Substitutions in a minibinder against the antitoxin MqsA

The starting design is a helical minibinder of 94 residues that sits against MqsA, an antitoxin from Escherichia coli, mainly through its second and fourth helices. All structures and binding outcomes here are computational estimates, and none has been measured.

Target sequence: MKCPVCHQGEMVSGIKDIPYTFRGRKTVLKGIHGLYCVHCEESIMNKEESDAFMAQVKAFRASVNAETVAPEFIVKVRKKLSLTQKEASEIFGGGVNAFSRYEKGNAQPHPSTIKLLRVLDKHPELLNEIR

Starting design: NNPTDLDEIKRQLENYKKAFKILEEMGASVEDAKGDPKVLAKKYQGIVAFVAQYDSPEKLKEILEDLSKEERTEFILVLAHEIKAYEEMLRQQQ

Co-folded model of the target and the binder:
């Protein structure tokens, strides 16, 4: 079968380990069955193969989402709390430039900080309990 | 390509178009998207493979709703690219 995307390569049955990145976290999704183009990186899968692949993708995305946050979320919560980046770094830790790095996407907060930010997003008045 | 392969390509194309329409109904637009469709296709590779195999609007909505608003905007661009490539392939076979 000719590749439906590049129109040049043949689709060949195979098993590949596929690098996958989500929110700056990397993994290799193992043992992905399908038809693969010999010329480009296009793949075609039957229903069972696509279900198996999607299950691995969902599992990785869920694990990353449990332990990371988007920079935009961090900005949203900080502004909801009426804090400067300096004030947030002082309250939540991580060093004087921590929130600058988080909001640029250059670092992730510690998991406990992420959990605290999620609580404060829903209950901003609790900031008074942690100063 | 044999008739069975072309029937499969037509079926996948129809599923891509259904997903594209659902994304539009959710507010995603290709005009808002930024990035290279080839790079974005790698980012969404598992989701592209899944969408190609499903014709149920309920199942498609379930998966697409799990994407963020930004991801839906990137993914609609990926689908536009896939649709264009599939349509070109079918045109060449006529």
């Amino acid at each position: 079968m000719k590749c439906p995307v590049c129109h040049q390569g043949e689709m060949v049955s195979g098993i590949k380990d596929i690098p996958y990145t989500f929110r700056g976290r990397k993994t290799v999704l193992k043992g992905i069955h399908g038809l693969y183009c010999v010329h480009c990186e296009e793949s075609i899968m039957n229903k069972e193969e696509s279900d198996a692949f999607m299950a691995q993708v969902k599992a990785f995305r869920a694990s990353v989402n449990a332990e990371t946050v988007a920079p935009e979320f961090i900005v949203k919560v900080r502004k909801k709390l009426s804090l400067t980046q300096k004030e947030a770094s002082e309250i939540f830790g991580g060093g004087v430039n921590a929130f600058s790095r988080y909001e640029k996407g250059n670092a992730q907060p510690h998991p406990s900080t992420i959990k605290l930010l999620r609580v404060l997003d829903k209950h901003p008045e609790l900031l008074n309990e942690i100063r | 390509n044999n008739p069975t392969d072309l029937d499969e390509i037509k079926r996948q194309l129809e599923n891509y178009k259904k997903a594209f329409k659902i994304l539009e109904e959710m507010g995603a637009s290709v005009e808002d998207a930024k990035g290279d469709p080839k790079v974005l296709a790698k980012k969404y590779q598992g989701i592209v493979a899944f969408v190609a195999q499903y014709d149920s609007p309920e199942k498609l909505k379930e998966i697409l709703e799990d994407l963020s608003k930004e991801e839906r905007t990137e993914f609609i661009l990926v689908l536009a690219h896939e649709i264009k490539a599939y349509e070109e392939m079918l045109r060449q076979q006529q």

The binder's helix 2 lies across target M45, F53 and M54, while helix 4 meets the target's N-terminal loop at P4, V5 and H7. Helix 1 also reaches that loop. Each variant is made from the baseline, the best design so far, and compared with it.

What happens with Q53S and Y86M? Binder Q53, in helix 2, hydrogen-bonds to the backbone of target M45, and binder Y86, in helix 4, rests on target P4.

Prediction: Predicted affinity decreases sharply. The binder has no reliable placement, so contacts cannot explain the loss or apportion it between the substitutions.

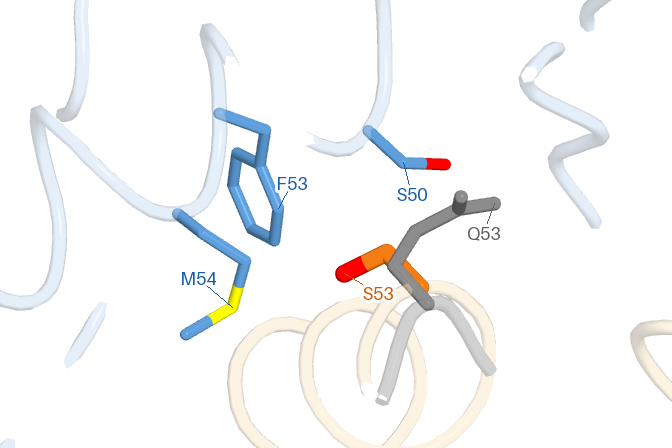
Q53S near target S50, F53 and M54, with the old binder laid onto the new pose, the old side chain gray, the new one orange and target residues blue. In every panel, a dashed line is a polar contact in that particular model; only those that persist from model to model count as bonds in the text.

How do Y86V and E88L fare? In helix 4, Y86 contacts target P4 and E88 contacts target H7.

Prediction: The pair lowers predicted affinity. Leucine keeps the H7 contact, but valine only grazes P4, suggesting that it is too short to replace the ring.

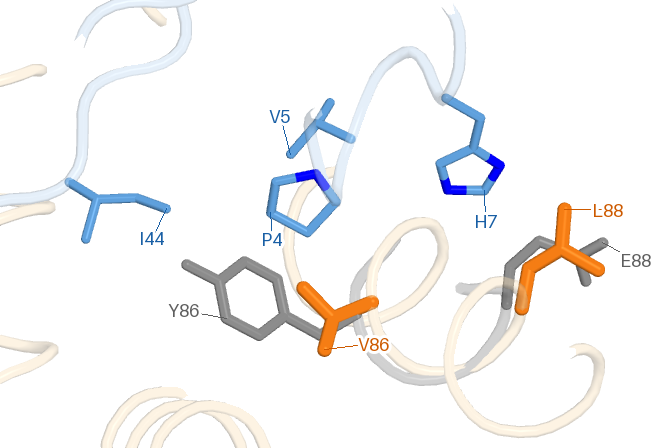
Y86V and E88L beside target P4, V5, H7 and I44.

What about E71Q with E82Y? Both glutamates lie in helix 4, where E71 forms a salt bridge with target R61 and E82 sits near the like charge of target E42.

Prediction: Predicted affinity decreases. The tyrosine hydrogen-bonds to target E42 and touches target V5, but the R61 bridge disappears, as does one between binder K42 and target E41. Those losses may outweigh any relief from repulsion.

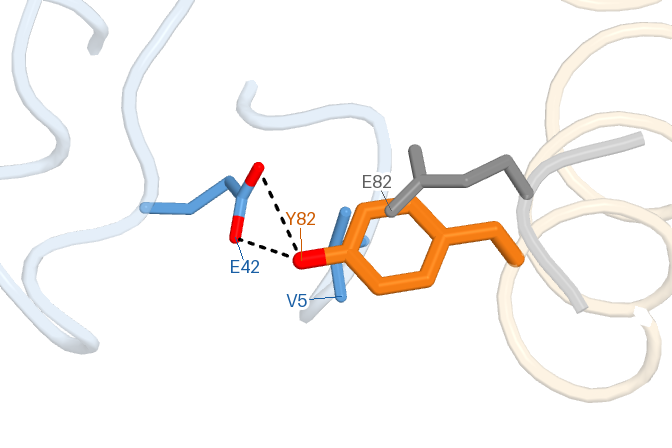
E82Y with target V5 and E42.

Do N1G and K69P make a difference? The binder's terminal N1 hydrogen-bonds to the backbone of target K2, while K69 in helix 4 has no lasting target contact.

Prediction: There is a decrease in predicted affinity. Glycine gives up the hydrogen bond and proline only brushes target E72. Either the missing bond or altered backbone flexibility could be responsible.

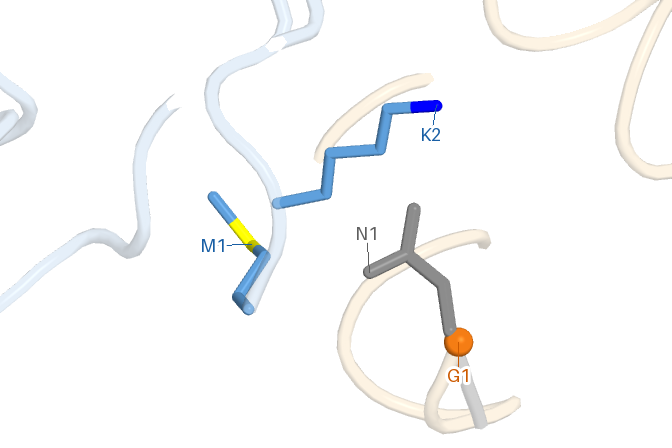
N1G near target M1 and K2.

What does F50E do on its own? Binder F50, in helix 2, leans against target M54.

Prediction: Predicted affinity increases greatly, and F50E enters the baseline. The glutamate still touches M54, and adds a hydrogen bond to target Y20 and a salt bridge with target R61. This seemingly hydrophobic site probably rewards a carboxylate because it has polar partners that phenylalanine cannot engage in these ways. The pose also shifts, and in helix 1, Q12 now hydrogen-bonds to the backbone of target S43, and Y16 to target E42.

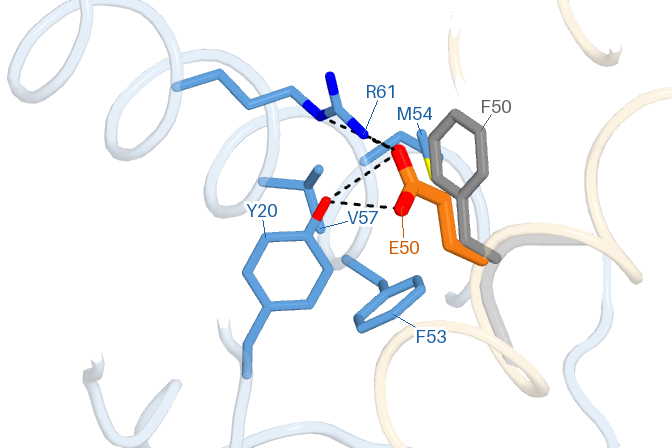
F50E among target Y20, M54 and R61, with the old binder laid onto the new pose.

Where do I47L and M89F lead? I47 in helix 2 skims target Y20 and T21, and M89 in helix 4 sits on target P4.

Prediction: Together they decrease predicted affinity. Leucine remains marginal, while phenylalanine spreads over target K2, C3, P4 and H7. Binder Q12 and Y16 lose their hydrogen bonds, so the local gain may come at the expense of helix 1.

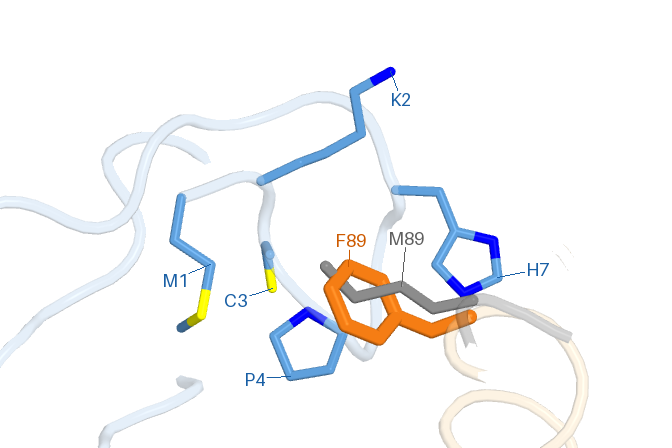
M89F beside target K2, C3, P4 and H7.

And M89F alone? This replaces only the binder methionine that contacts target P4.

Prediction: Predicted affinity falls steeply. The ring touches target M1 and P4, but binder D5 loses its contact with M1, and binder Q12 lets go of target S43 and I44. With helix 1 as it stands, the ring seems hard to accommodate.

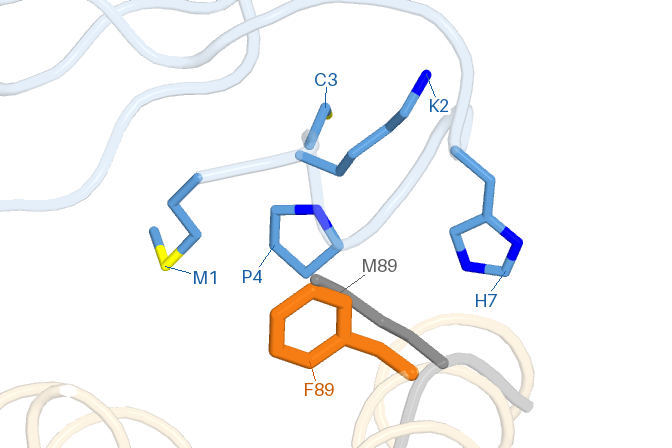
M89F with target M1, P4 and their neighbors.

What follows from Y16H with M89Y? Binder Y16 hydrogen-bonds to target E42, and binder M89 meets target P4.

Prediction: A large decrease in predicted affinity follows. The new tyrosine covers the target's N-terminal loop and bonds to its K2 backbone, yet histidine makes no stable contact and binder Q12 loses its hold. A loosened helix 1 is again a plausible cause.

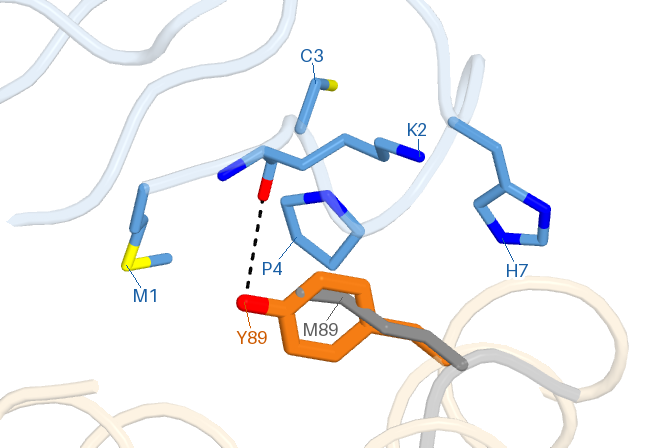
M89Y against target K2, C3, P4 and H7.

How does the design respond to K42E and Y86F? K42 in helix 2 touches target E41. Binder Y86 now lies against target P4, V5 and E42, hydrogen-bonding to the last.

Prediction: Predicted affinity decreases markedly. The new glutamate faces a like charge at target E41, and phenylalanine lacks the hydroxyl that bonded to target E42. Both look ill suited to this acidic patch, though their effects are not separated.

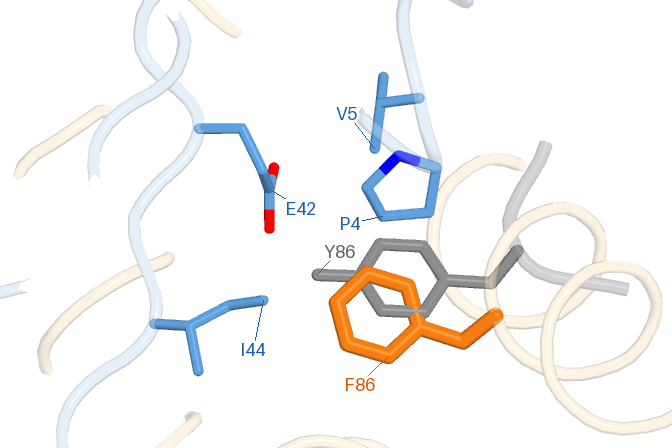
Y86F near target P4, V5, E42 and I44.

What comes of I63Y with A85M? I63 in helix 3 just reaches target R61. A85 in helix 4 nestles against target V5, and its backbone hydrogen-bonds to target H7.

Prediction: Predicted affinity is much lower. No dependable pose emerges, so crowding by the larger side chains is only a guess.

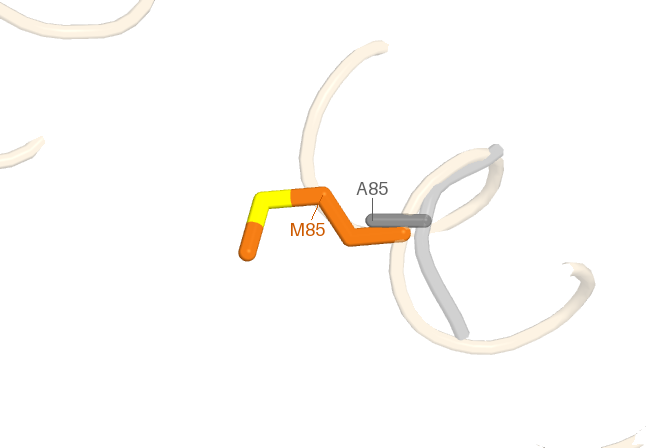
A85M, with the old binder laid onto the new pose and no target residue close enough to draw.

What is the effect of I9M and Q12W in helix 1? I9 contacts target M1 and I44, while Q12 touches target I44 and bonds to the target's S43 backbone.

Prediction: They bring a steep decrease in predicted affinity. Methionine moves to target P4, and tryptophan keeps I44 without the backbone bond. Binder Y16 also loses its bond, suggesting that helix 1 seats differently.

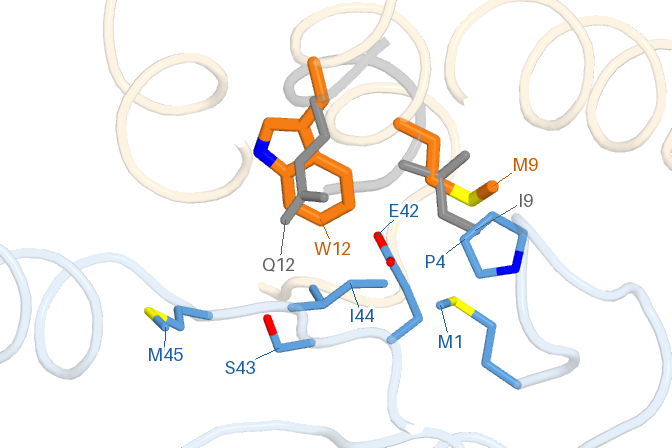
Q12W and I9M near target M1, P4, S43 and I44.

What if K42E is paired with Q53N? Binder K42 contacts target E41, and binder Q53 now hydrogen-bonds to target S50 while lying on target F53 and M54.

Prediction: Predicted affinity drops far below the baseline's, and the pose is too uncertain to read. Charge repulsion and asparagine's shorter reach are both possible reasons.

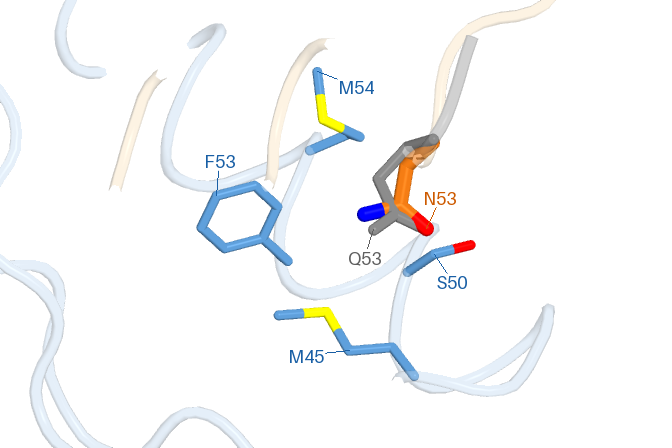
Q53N with target M45, S50, F53 and M54.

How about G46L with E82Y? G46 in helix 2 lightly touches target I18, P19, Y20 and F53, and binder E82 remains near target E42.

Prediction: The decrease in predicted affinity is large, with no trustworthy pose. Leucine may block the close approach to the target strand that glycine allows, but E82Y could also contribute.

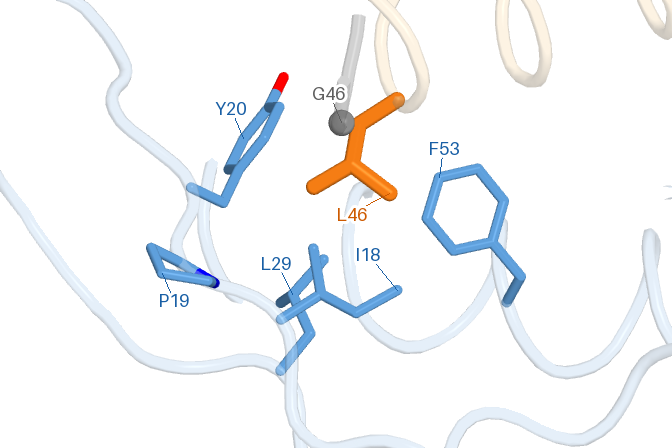
G46L beside target I18, P19, Y20 and F53.

What do Q45K and I47N do in helix 2? Q45 rests on target P19 and E41, and I47 grazes target Y20 and T21.

Prediction: Predicted affinity is about unchanged, and the baseline stays. Lysine forms a salt bridge with E41 and asparagine bonds to the T21 backbone. Binder I9 and Q12 lose contacts, which may cancel those gains.

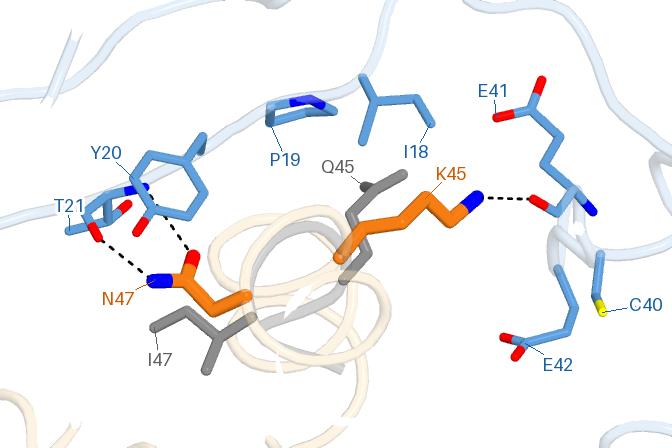
Q45K and I47N near target I18, Y20, T21 and E41.

What happens when D5P accompanies M89F? D5, early in helix 1, touches target M1, and binder M89 touches target P4.

Prediction: Predicted affinity increases, and both substitutions join the baseline. Proline contacts target M1 and L35, while phenylalanine covers target M1 through P4, plus H7. Binder Q12 gains a bond to the backbone of target M45, although binder Y16 loses its bond. Since M89F alone does badly, D5P makes the difference in this pairing. Proline suits the start of a helix and may seat helix 1 in a way that accommodates the ring.

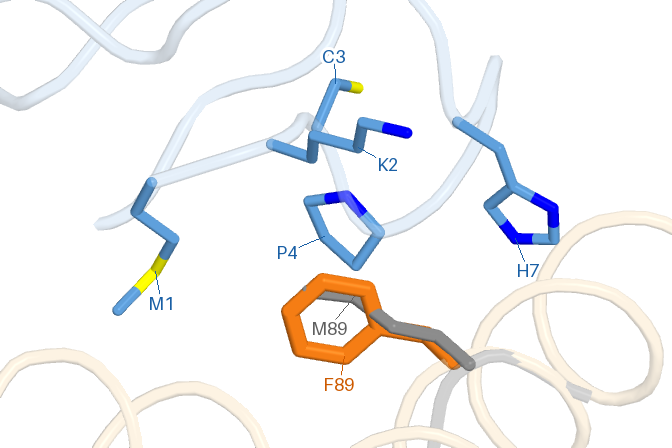
M89F alongside target M1, K2, C3, P4 and H7.

Does E8M change anything? E8 in helix 1 lies against target I44 and N46.

Prediction: Predicted affinity holds roughly steady, so E8 is retained. Methionine touches the same residues, suggesting that this contact depends little on charge.

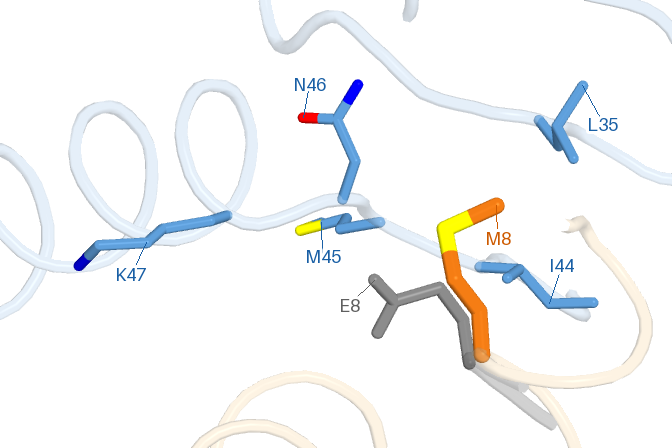
E8M near target I44, M45 and N46.

How do P3M and Y54T compare with the baseline? Both positions are in binder loops, where P3 has no persistent target contact and Y54 rests on target M54.

Prediction: A slight increase in predicted affinity carries both forward. Methionine makes no lasting contact and threonine only skims M54, while binder Y16 regains its bond to target E42. The contacts at the substituted positions do not explain the gain.

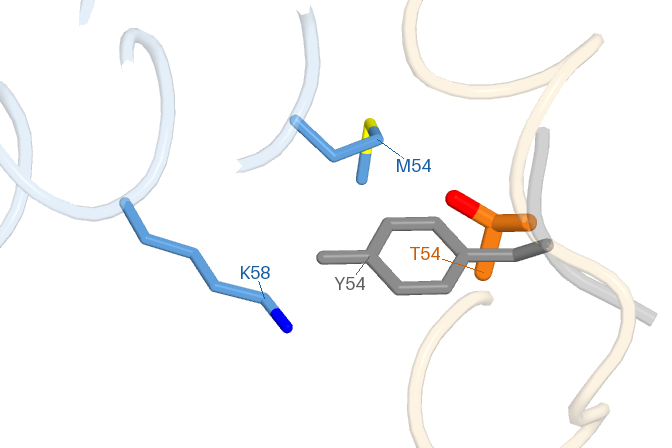
Y54T with target M54 and K58.

The best design overall carries P3M, D5P, F50E, Y54T and M89F. Its modelled interface is confident, and its predicted affinity is far above that of the start.

Final design: NNMTPLDEIKRQLENYKKAFKILEEMGASVEDAKGDPKVLAKKYQGIVAEVAQTDSPEKLKEILEDLSKEERTEFILVLAHEIKAYEEFLRQQQ

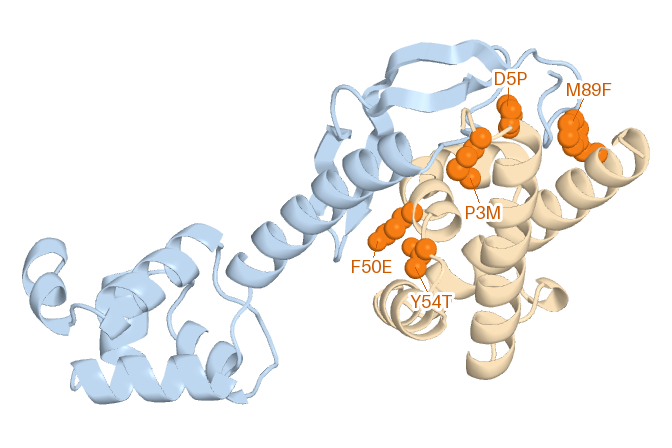
The final complex, with the target pale blue, the binder pale orange and side chains that differ from the start as orange spheres.

Against MqsA, the predictions most clearly favor a glutamate at binder position 50, where it reaches target Y20 and R61 while touching M54. At the target's N-terminal loop they favor phenylalanine at binder position 89, but among these variants only alongside proline at position 5.

Evidence from paired substitutions is less direct. It favors glutamines at binder positions 12 and 53 for hydrogen bonding, tyrosines at 16 and 86 whose hydroxyls can meet target E42, and small residues at 46 and 85, where the binder's backbone bonds to the target. The predictions argue against an acidic residue at binder position 42, opposite target E41, against shortening positions 53 and 86, and against bulk that adds local contacts while unseating helix 1.